Antibody variants against the CS domain of human USP19

An arginine on a short loop, with two acidic residues close by, marks this site on the CS domain of human ubiquitin carboxyl-terminal hydrolase 19 (USP19). The binder is an antibody Fv, with residues numbered sequentially along each chain. All structures and outcomes come from computational prediction, and none has been confirmed by experiment.

Target sequence: LAFVKNDSYEKGPDSVVVHVYVKEICRDTSRVLFREQDFTLIFQTRDGNFLRLHPGCGPHTTFRWQVKLRNLIEPEQCTFCFTASRIDICLRKRQSQRWGGLE

Starting design: VH: EVQLVESGGGLVQPGGSLRLSCAASGFTFSSYGMNWVRQAPGKGLEWVGEIRSKAKSYTTHYAESVKGRFTISRDDSKNSLYLQMNSLKTEDTAVYYCARALPGYMGGRPYSEGFDPWGQGTTVTVSS VL: DIVMTQTPLSLSVTPGQPASISCKSSQSLVIFIGVSLLNWVLQKPGQSPQRLIYEAYIRASGVPDRFSGSGSGTDFTLKISRVEAEDVGVYYCMQTLKPPTFGQGTKLEIK

Co-folded model of the target and the binder:
């Protein structure tokens, strides 16, 4: 499992946004798998700062980051995108309620 | 406390019909796809068919061995899944389980992450 | 249909010893790098089936860490590092890439 710098916040009653600070994501080999109470970010990256934190790894290494969530989500309504500086993940809550943390 | 309970099994002659029920509790039934799986005496597990959730328009899919003879339906207001079995054959003799599909999603495509829970099963015997 | 082939079909193990069960699919089960839709299901004597492993290697909730899954594509393995009496039953692999199909089952017994 990868150690990734991240933060998150609740965006209204229906969503949680997660930011993952890894640059130079290889789009063809990187995806998010959503399940009903967790997600897994699968990625490859050329980010030198990230790779220096993971000895023995390189641009062809496949990293995994699984997060067990505080509450249920709707997997098909969750999204992600890659930006220049990070990965943005938007989780759609199954119930409109405050979580108080990603967990 | 997530629970599935099948009922309606019994002894039926070849060519007969039988309707199985599966009562669900402890979860939001309408949000999940549901499946029937059977197990002939002394044999392994065989998938029978599925019915998807309301969000997927209740579409159904069947194993080739039962197509045209079995119909899966559900009533979300009663938290119930049904299997109507017609034109029964001796090879339909089995314990029938209902099972809840767990969802996964990646790359614009939904996937099943397996079944949990399974019910305790109900026995159907097709015999002269 | 995707054909699932398990070996062995039965296995007798001394308590505390390891066990290994193989499952081979007739088609690749990969949906993405590192993601294969292969499940392991346990049916204990007199009980209904229960979920053990999903996505080839992820343990279901409450499953002890002596159970591990591995493999990708078409070849998969379930291992029990130290078999206990409560592990007896029939183990099935199941694919969910297409309409589900099961292996024949592997009966695990204690000797």
């Amino acid at each position: 499992l990868a150690f990734v710098k991240n933060d998150s916040y609740e965006k209204g009653p229906d969503s949680v946004v997660v930011h993952v600070y890894v640059k130079e994501i290889c789009r063809d080999t990187s995806r998010v798998l959503f399940r009903e109470q967790d997600f897994t970010l699968i990625f490859q990256t050329r980010d030198g700062n990230f790779l220096r934190l993971h000895p023995g790894c390189g641009p062809h290494t496949t990293f995994r980051w699984q997060v067990k969530l505080r509450n249920l989500i709707e997997p098909e309504q969750c999204t992600f995108c890659f930006t220049a500086s990070r990965i943005d993940i938007c989780l759609r809550k199954r119930q409109s309620q405050r979580w108080g943390g990603l967990e | 406390e997530v629970q599935l309970v099948e009922s309606g099994g019994g002894l039926v002659q070849p060519g007969g019909s039988l309707r199985l029920s599966c009562a669900a509790s402890g979860f939001t039934f309408s949000s999940y796809g549901m499946n029937w799986v059977r197990q002939a005496p002394g044999k392994g597990l065989e998938w029978v068919g599925e019915i998807r959730s309301k969000a997927k328009s209740y579409t159904t899919h069947y194993a080739e061995s039962v197509k045209g003879r079995f119909t899966i339906s559900r009533d979300d207001s009663k938290n119930s899944l049904y299997l109507q079995m017609n034109s029964l054959k001796t090879e339909d003799t089995a314990v029938y389980y209902c099972a809840r599909a767990l969802p996964g999603y990646m790359g614009g495509r939904p996937y099943s992450e397996g079944f949990d829970p399974w019910g305790q099963g109900t026995t159907v015997t097709v015999s002269s | 249909d995707i054909v699932m082939t398990q070996t062995p079909l039965s296995l007798s193990v001394t308590p505390g010893q390891p066990a290994s069960i193989s499952c081979k699919s007739s088609q690749s089960l990969v949906i993405f790098i590192g993601v294969s839709l292969l499940n392991w299901v346990l049916q204990k004597p007199g009980q209904s089936p229960q979920r053990l492993i999903y996505e080839a290697y992820i343990r279901a909730s409450g499953v002890p860490d002596r159970f591990s899954g591995s493999g990708s594509g078409t070849d998969f393995t379930l291992k029990i590092s130290r078999v206990e009496a409560e592990d007896v039953g029939v183990y099935y692999c199941m694919q969910t890439l297409k309409p589900p199909t099961f292996g024949q089952g592997t009966k695990l017994e204690i000797k």

In the starting design, the first baseline, that arginine, target R35, forms salt bridges with heavy-chain E113 and light-chain E55. In CDR-H3, heavy-chain Y105 pairs its backbone with target F34, and heavy-chain M106 lies against target R31 and L33.

Heavy-chain P103R scores above the starting design and becomes the baseline. The CDR-H3 proline rests on target E36 and P75, whereas the arginine only grazes R35. The light chain gains packing against target T29, I42 and Q66, while heavy-chain K56 loses its salt bridge to target E76. The benefit may therefore come from a resettled interface.

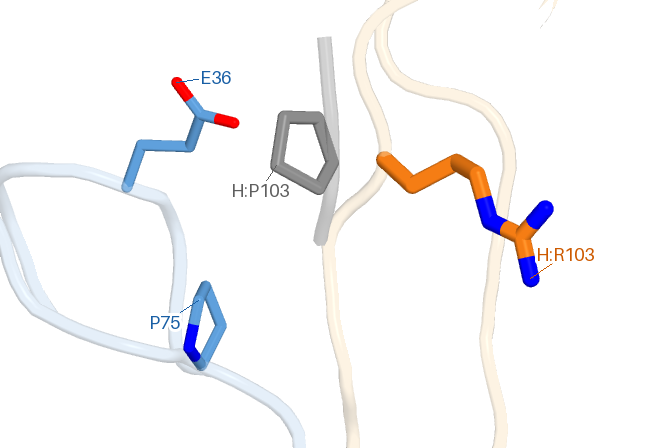
Heavy-chain P103R near target E36 and P75, with the old side chain gray, the new one orange and target residues blue. The close-ups each come from a single predicted structure, whose polar contacts are dashed; the text counts only contacts that most of the models share.

Light-chain E55W scores far below the baseline. The CDR-L2 glutamate pairs with target R35, and the mutant cannot be placed reliably. Lost charge and added bulk are both plausible causes.

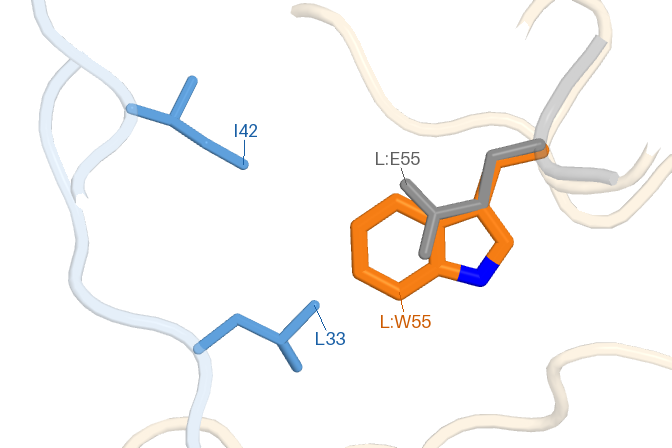
Light-chain E55W near target L33 and I42, with the old binder laid onto the new pose.

Light-chain Y54E scores level with the baseline and is not kept. This framework tyrosine lies against target R35 and hydrogen-bonds to D38. Glutamate instead forms a salt bridge with R35, but light-chain E55 loses its own, and light-chain R51 brings a positive charge close. One ion pair seems simply to replace another.

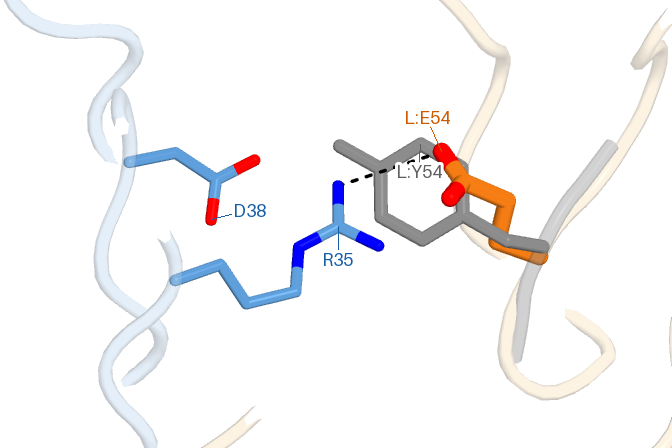
Light-chain Y54E beside target R35 and D38.

The heavy-chain mutant R103Y/M106V falls far below the baseline. Position 103 remains at the edge of contact, while valine keeps the methionine's contact with target L33 but loses R31. Shorter reach may be responsible, although the two substitutions are not separated.

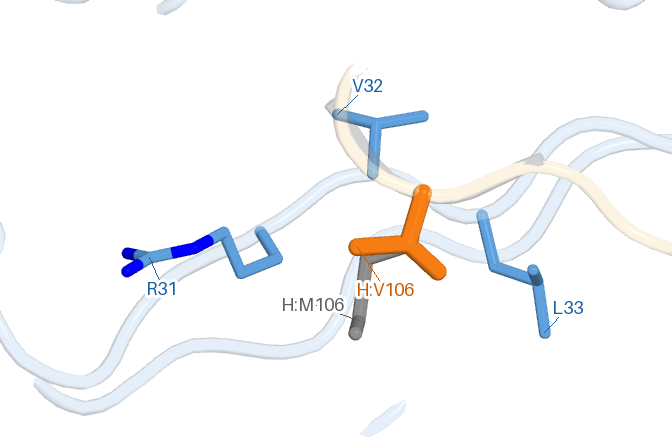
Heavy-chain M106V with target R31, V32 and L33.

On its own, heavy-chain M106F also scores far below the baseline. Phenylalanine still meets target R31 and L33, but the light chain loses packing against target I42 and Q66. A rigid ring may fit this strand less well than flexible methionine, disturbing neighboring contacts.

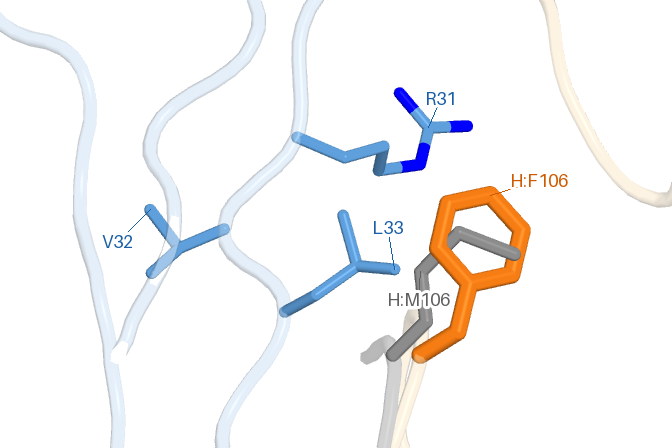
Heavy-chain M106F with target R31, V32 and L33.

Heavy-chain M106I/light-chain I33Y scores far below the baseline. The original residues contact target R31 and L33, and target T29, respectively. The mutant's predicted placement is too uncertain to explain the drop, and neither substitution can be blamed alone.

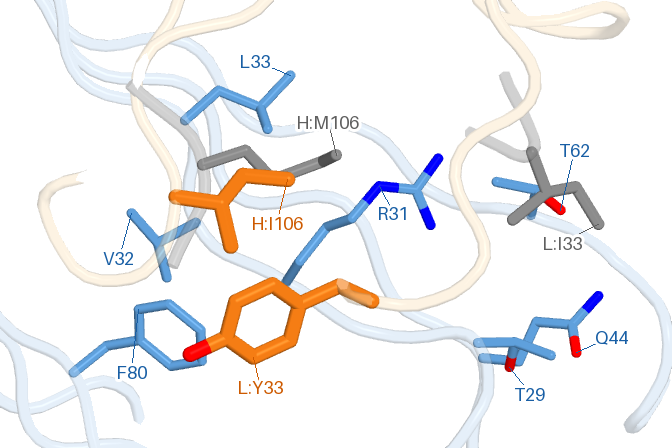
Heavy-chain M106I/light-chain I33Y among target residues including T29, R31, L33 and T62.

With light-chain I33P, the design scores below the baseline. This CDR-L1 position gives up its packing against target T29 and only brushes I42 and T62, while light-chain V35 loses contact with target I42. Proline's short reach or its constraint on the backbone could account for this.

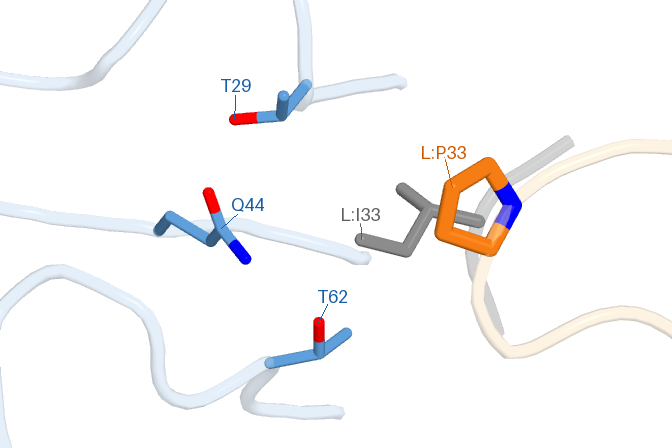
Light-chain I33P near target T29, Q44 and T62.

Light-chain V35Y scores far below the baseline. The CDR-L1 valine sits against target L33 and I42. Tyrosine retains those contacts, reaches T40 and adds hydrogen bonds to the target backbone, but heavy-chain Y111 leaves target L33 and heavy-chain Y32 loses its bond to target R94. The large polar ring may crowd a hydrophobic patch shared by both chains.

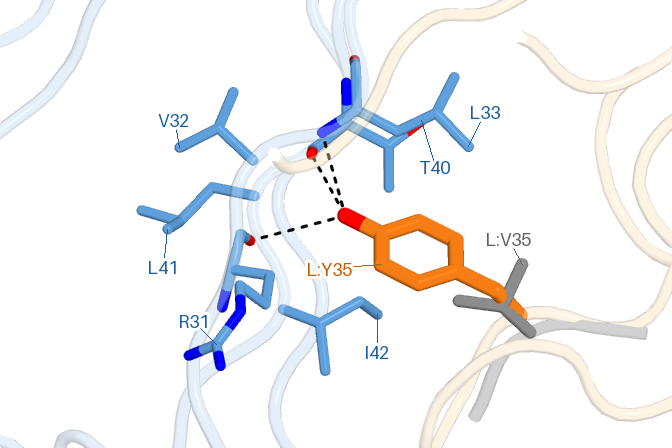
Light-chain V35Y with target R31, L33, T40 and I42.

Heavy-chain G104Y scores about the same as the baseline, which stays in place. The CDR-H3 glycine hardly meets target F34 and R35, whereas tyrosine hydrogen-bonds to R31 and leans on L33. The binder shifts, restoring the salt bridge from heavy-chain K56 to target E76 but separating heavy-chain Y32 from target E36 and R94. Gains and losses appear to cancel.

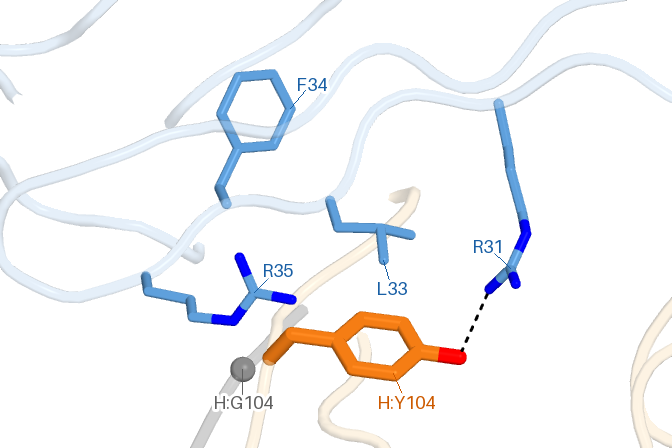
Heavy-chain G104Y with target R31, L33, F34 and R35.

Heavy-chain G108R scores slightly above the baseline and is carried forward. Glycine at this CDR-H3 position has no consistent target contact, and arginine just reaches target E76. Weak attraction between opposite charges may help, although no salt bridge appears.

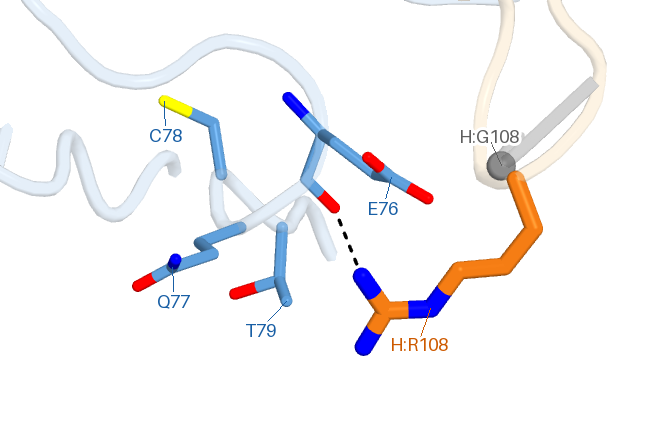
Heavy-chain G108R near target E76, Q77, C78 and T79.

Light-chain I33L scores on a par with the new baseline and is not adopted. Leucine preserves the contact with target T29 and adds T62, suggesting that either aliphatic side chain suits this spot.

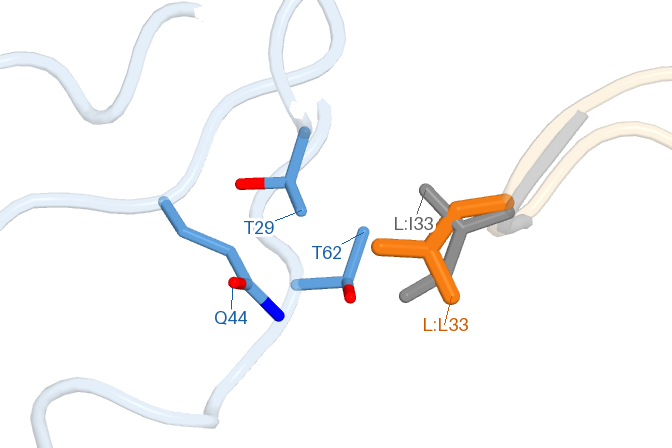
Light-chain I33L near target T29, Q44 and T62.

Heavy-chain R108Q/light-chain I58D scores above the baseline, and both substitutions are kept. Like the arginine, glutamine stays peripheral, skimming target E76, C78 and T79. In CDR-L2, isoleucine contacts only target Q66, while aspartate adds salt bridges to R35 and R64 and a hydrogen bond to T40. Light-chain R59 and A60 also gain backbone hydrogen bonds to target Q66 and K68. An acid complements this basic patch, but the paired result cannot assign it the credit.

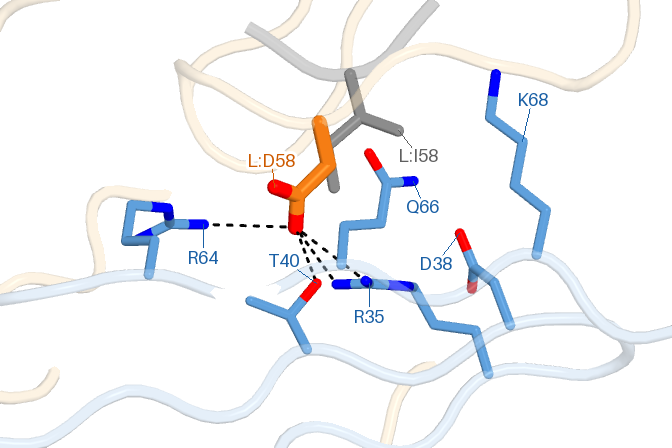
Light-chain I58D with target R35, D38, T40, R64, Q66 and K68.

Light-chain T96S makes no appreciable difference and is left out. Neither threonine nor serine at this CDR-L3 position makes lasting contact with the target.

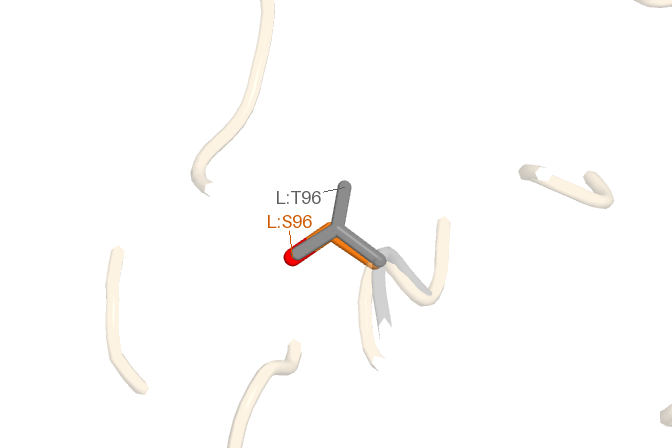
Light-chain T96S, with no target residue close enough to be drawn.

The reversion light-chain D58I scores about level with the baseline, so aspartate stays. Its salt bridges and the neighboring backbone hydrogen bonds disappear, leaving isoleucine against target Q66. In apparent compensation, heavy-chain Y111 bonds to target R35, light-chain Y54 bonds to target K68, and light-chain V35 regains target I42. This suggests that heavy-chain Q108 contributes to the earlier gain, although its sparse contacts do not explain how.

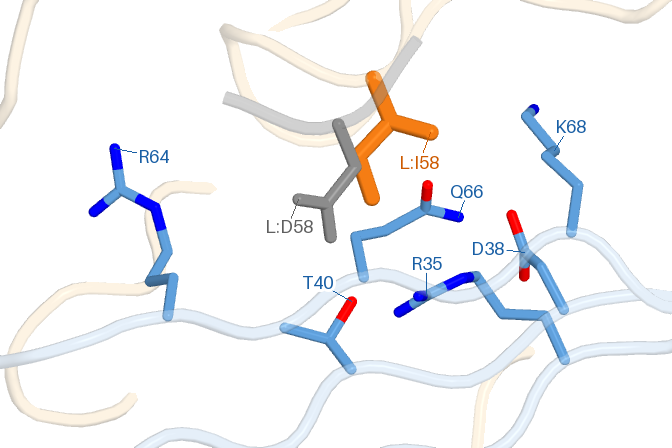
Light-chain D58I with target R35, D38, T40, R64, Q66 and K68.

Heavy-chain Q108N/light-chain D58Y scores below the baseline. The shorter asparagine loses the glutamine's marginal contacts, and tyrosine lies against target T40 and Q66 without the aspartate's salt bridges. Since isoleucine is tolerated at light-chain 58, lost charge alone is an unlikely explanation. The ring's bulk, the shorter amide or both may be responsible.

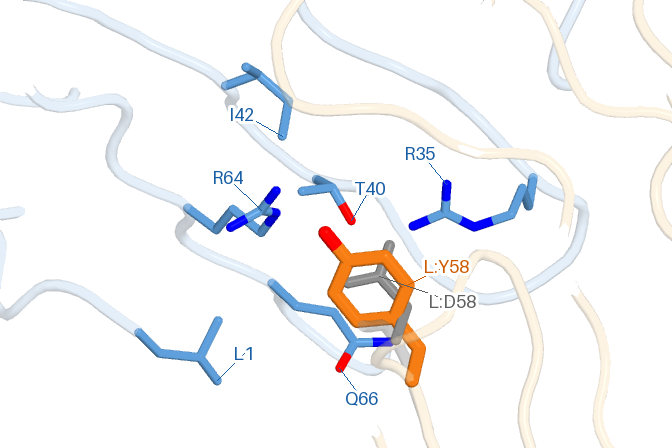
Light-chain D58Y with target R35, T40, I42, R64 and Q66.

The best design overall carries heavy-chain P103R/G108Q and light-chain I58D. It scores far above the starting design, and its interface is predicted with confidence.

Final design: VH: EVQLVESGGGLVQPGGSLRLSCAASGFTFSSYGMNWVRQAPGKGLEWVGEIRSKAKSYTTHYAESVKGRFTISRDDSKNSLYLQMNSLKTEDTAVYYCARALRGYMGQRPYSEGFDPWGQGTTVTVSS VL: DIVMTQTPLSLSVTPGQPASISCKSSQSLVIFIGVSLLNWVLQKPGQSPQRLIYEAYDRASGVPDRFSGSGSGTDFTLKISRVEAEDVGVYYCMQTLKPPTFGQGTKLEIK

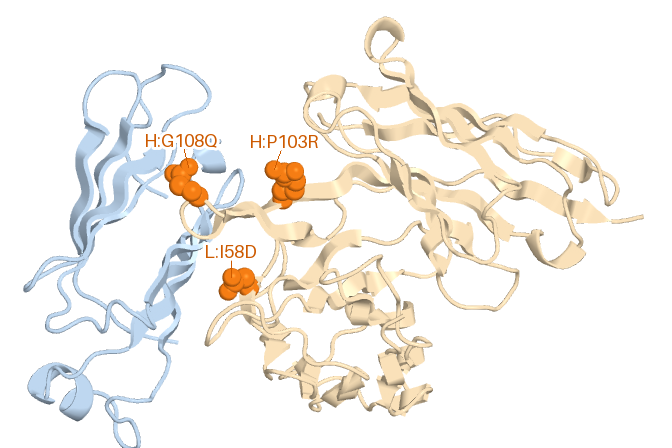
The whole final complex, with the target pale blue, the binder pale orange and side chains that differ from the start as orange spheres.

The predictions favor a binder that follows the target strand from R31 to F34 and offers an acid to R35. Heavy-chain Y105 and G107 pair their backbones with that strand, flexible heavy-chain M106 covers target R31 and L33, and light-chain E55 supplies the acid. CDR-L1 completes the hydrophobic surface with light-chain F32, isoleucine or leucine at 33, and a small valine at 35. At the margins, the predictions prefer arginine to proline at heavy-chain 103, appear to favor glutamine at heavy-chain 108, and accept aspartate or isoleucine at light-chain 58. They disfavor phenylalanine at heavy-chain 106, and possibly beta-branched residues there, along with proline at light-chain 33, tyrosine at light-chain 35 and tryptophan at light-chain 55. Extra hydrogen bonds or salt bridges need not improve predicted binding when they come at the expense of existing contacts.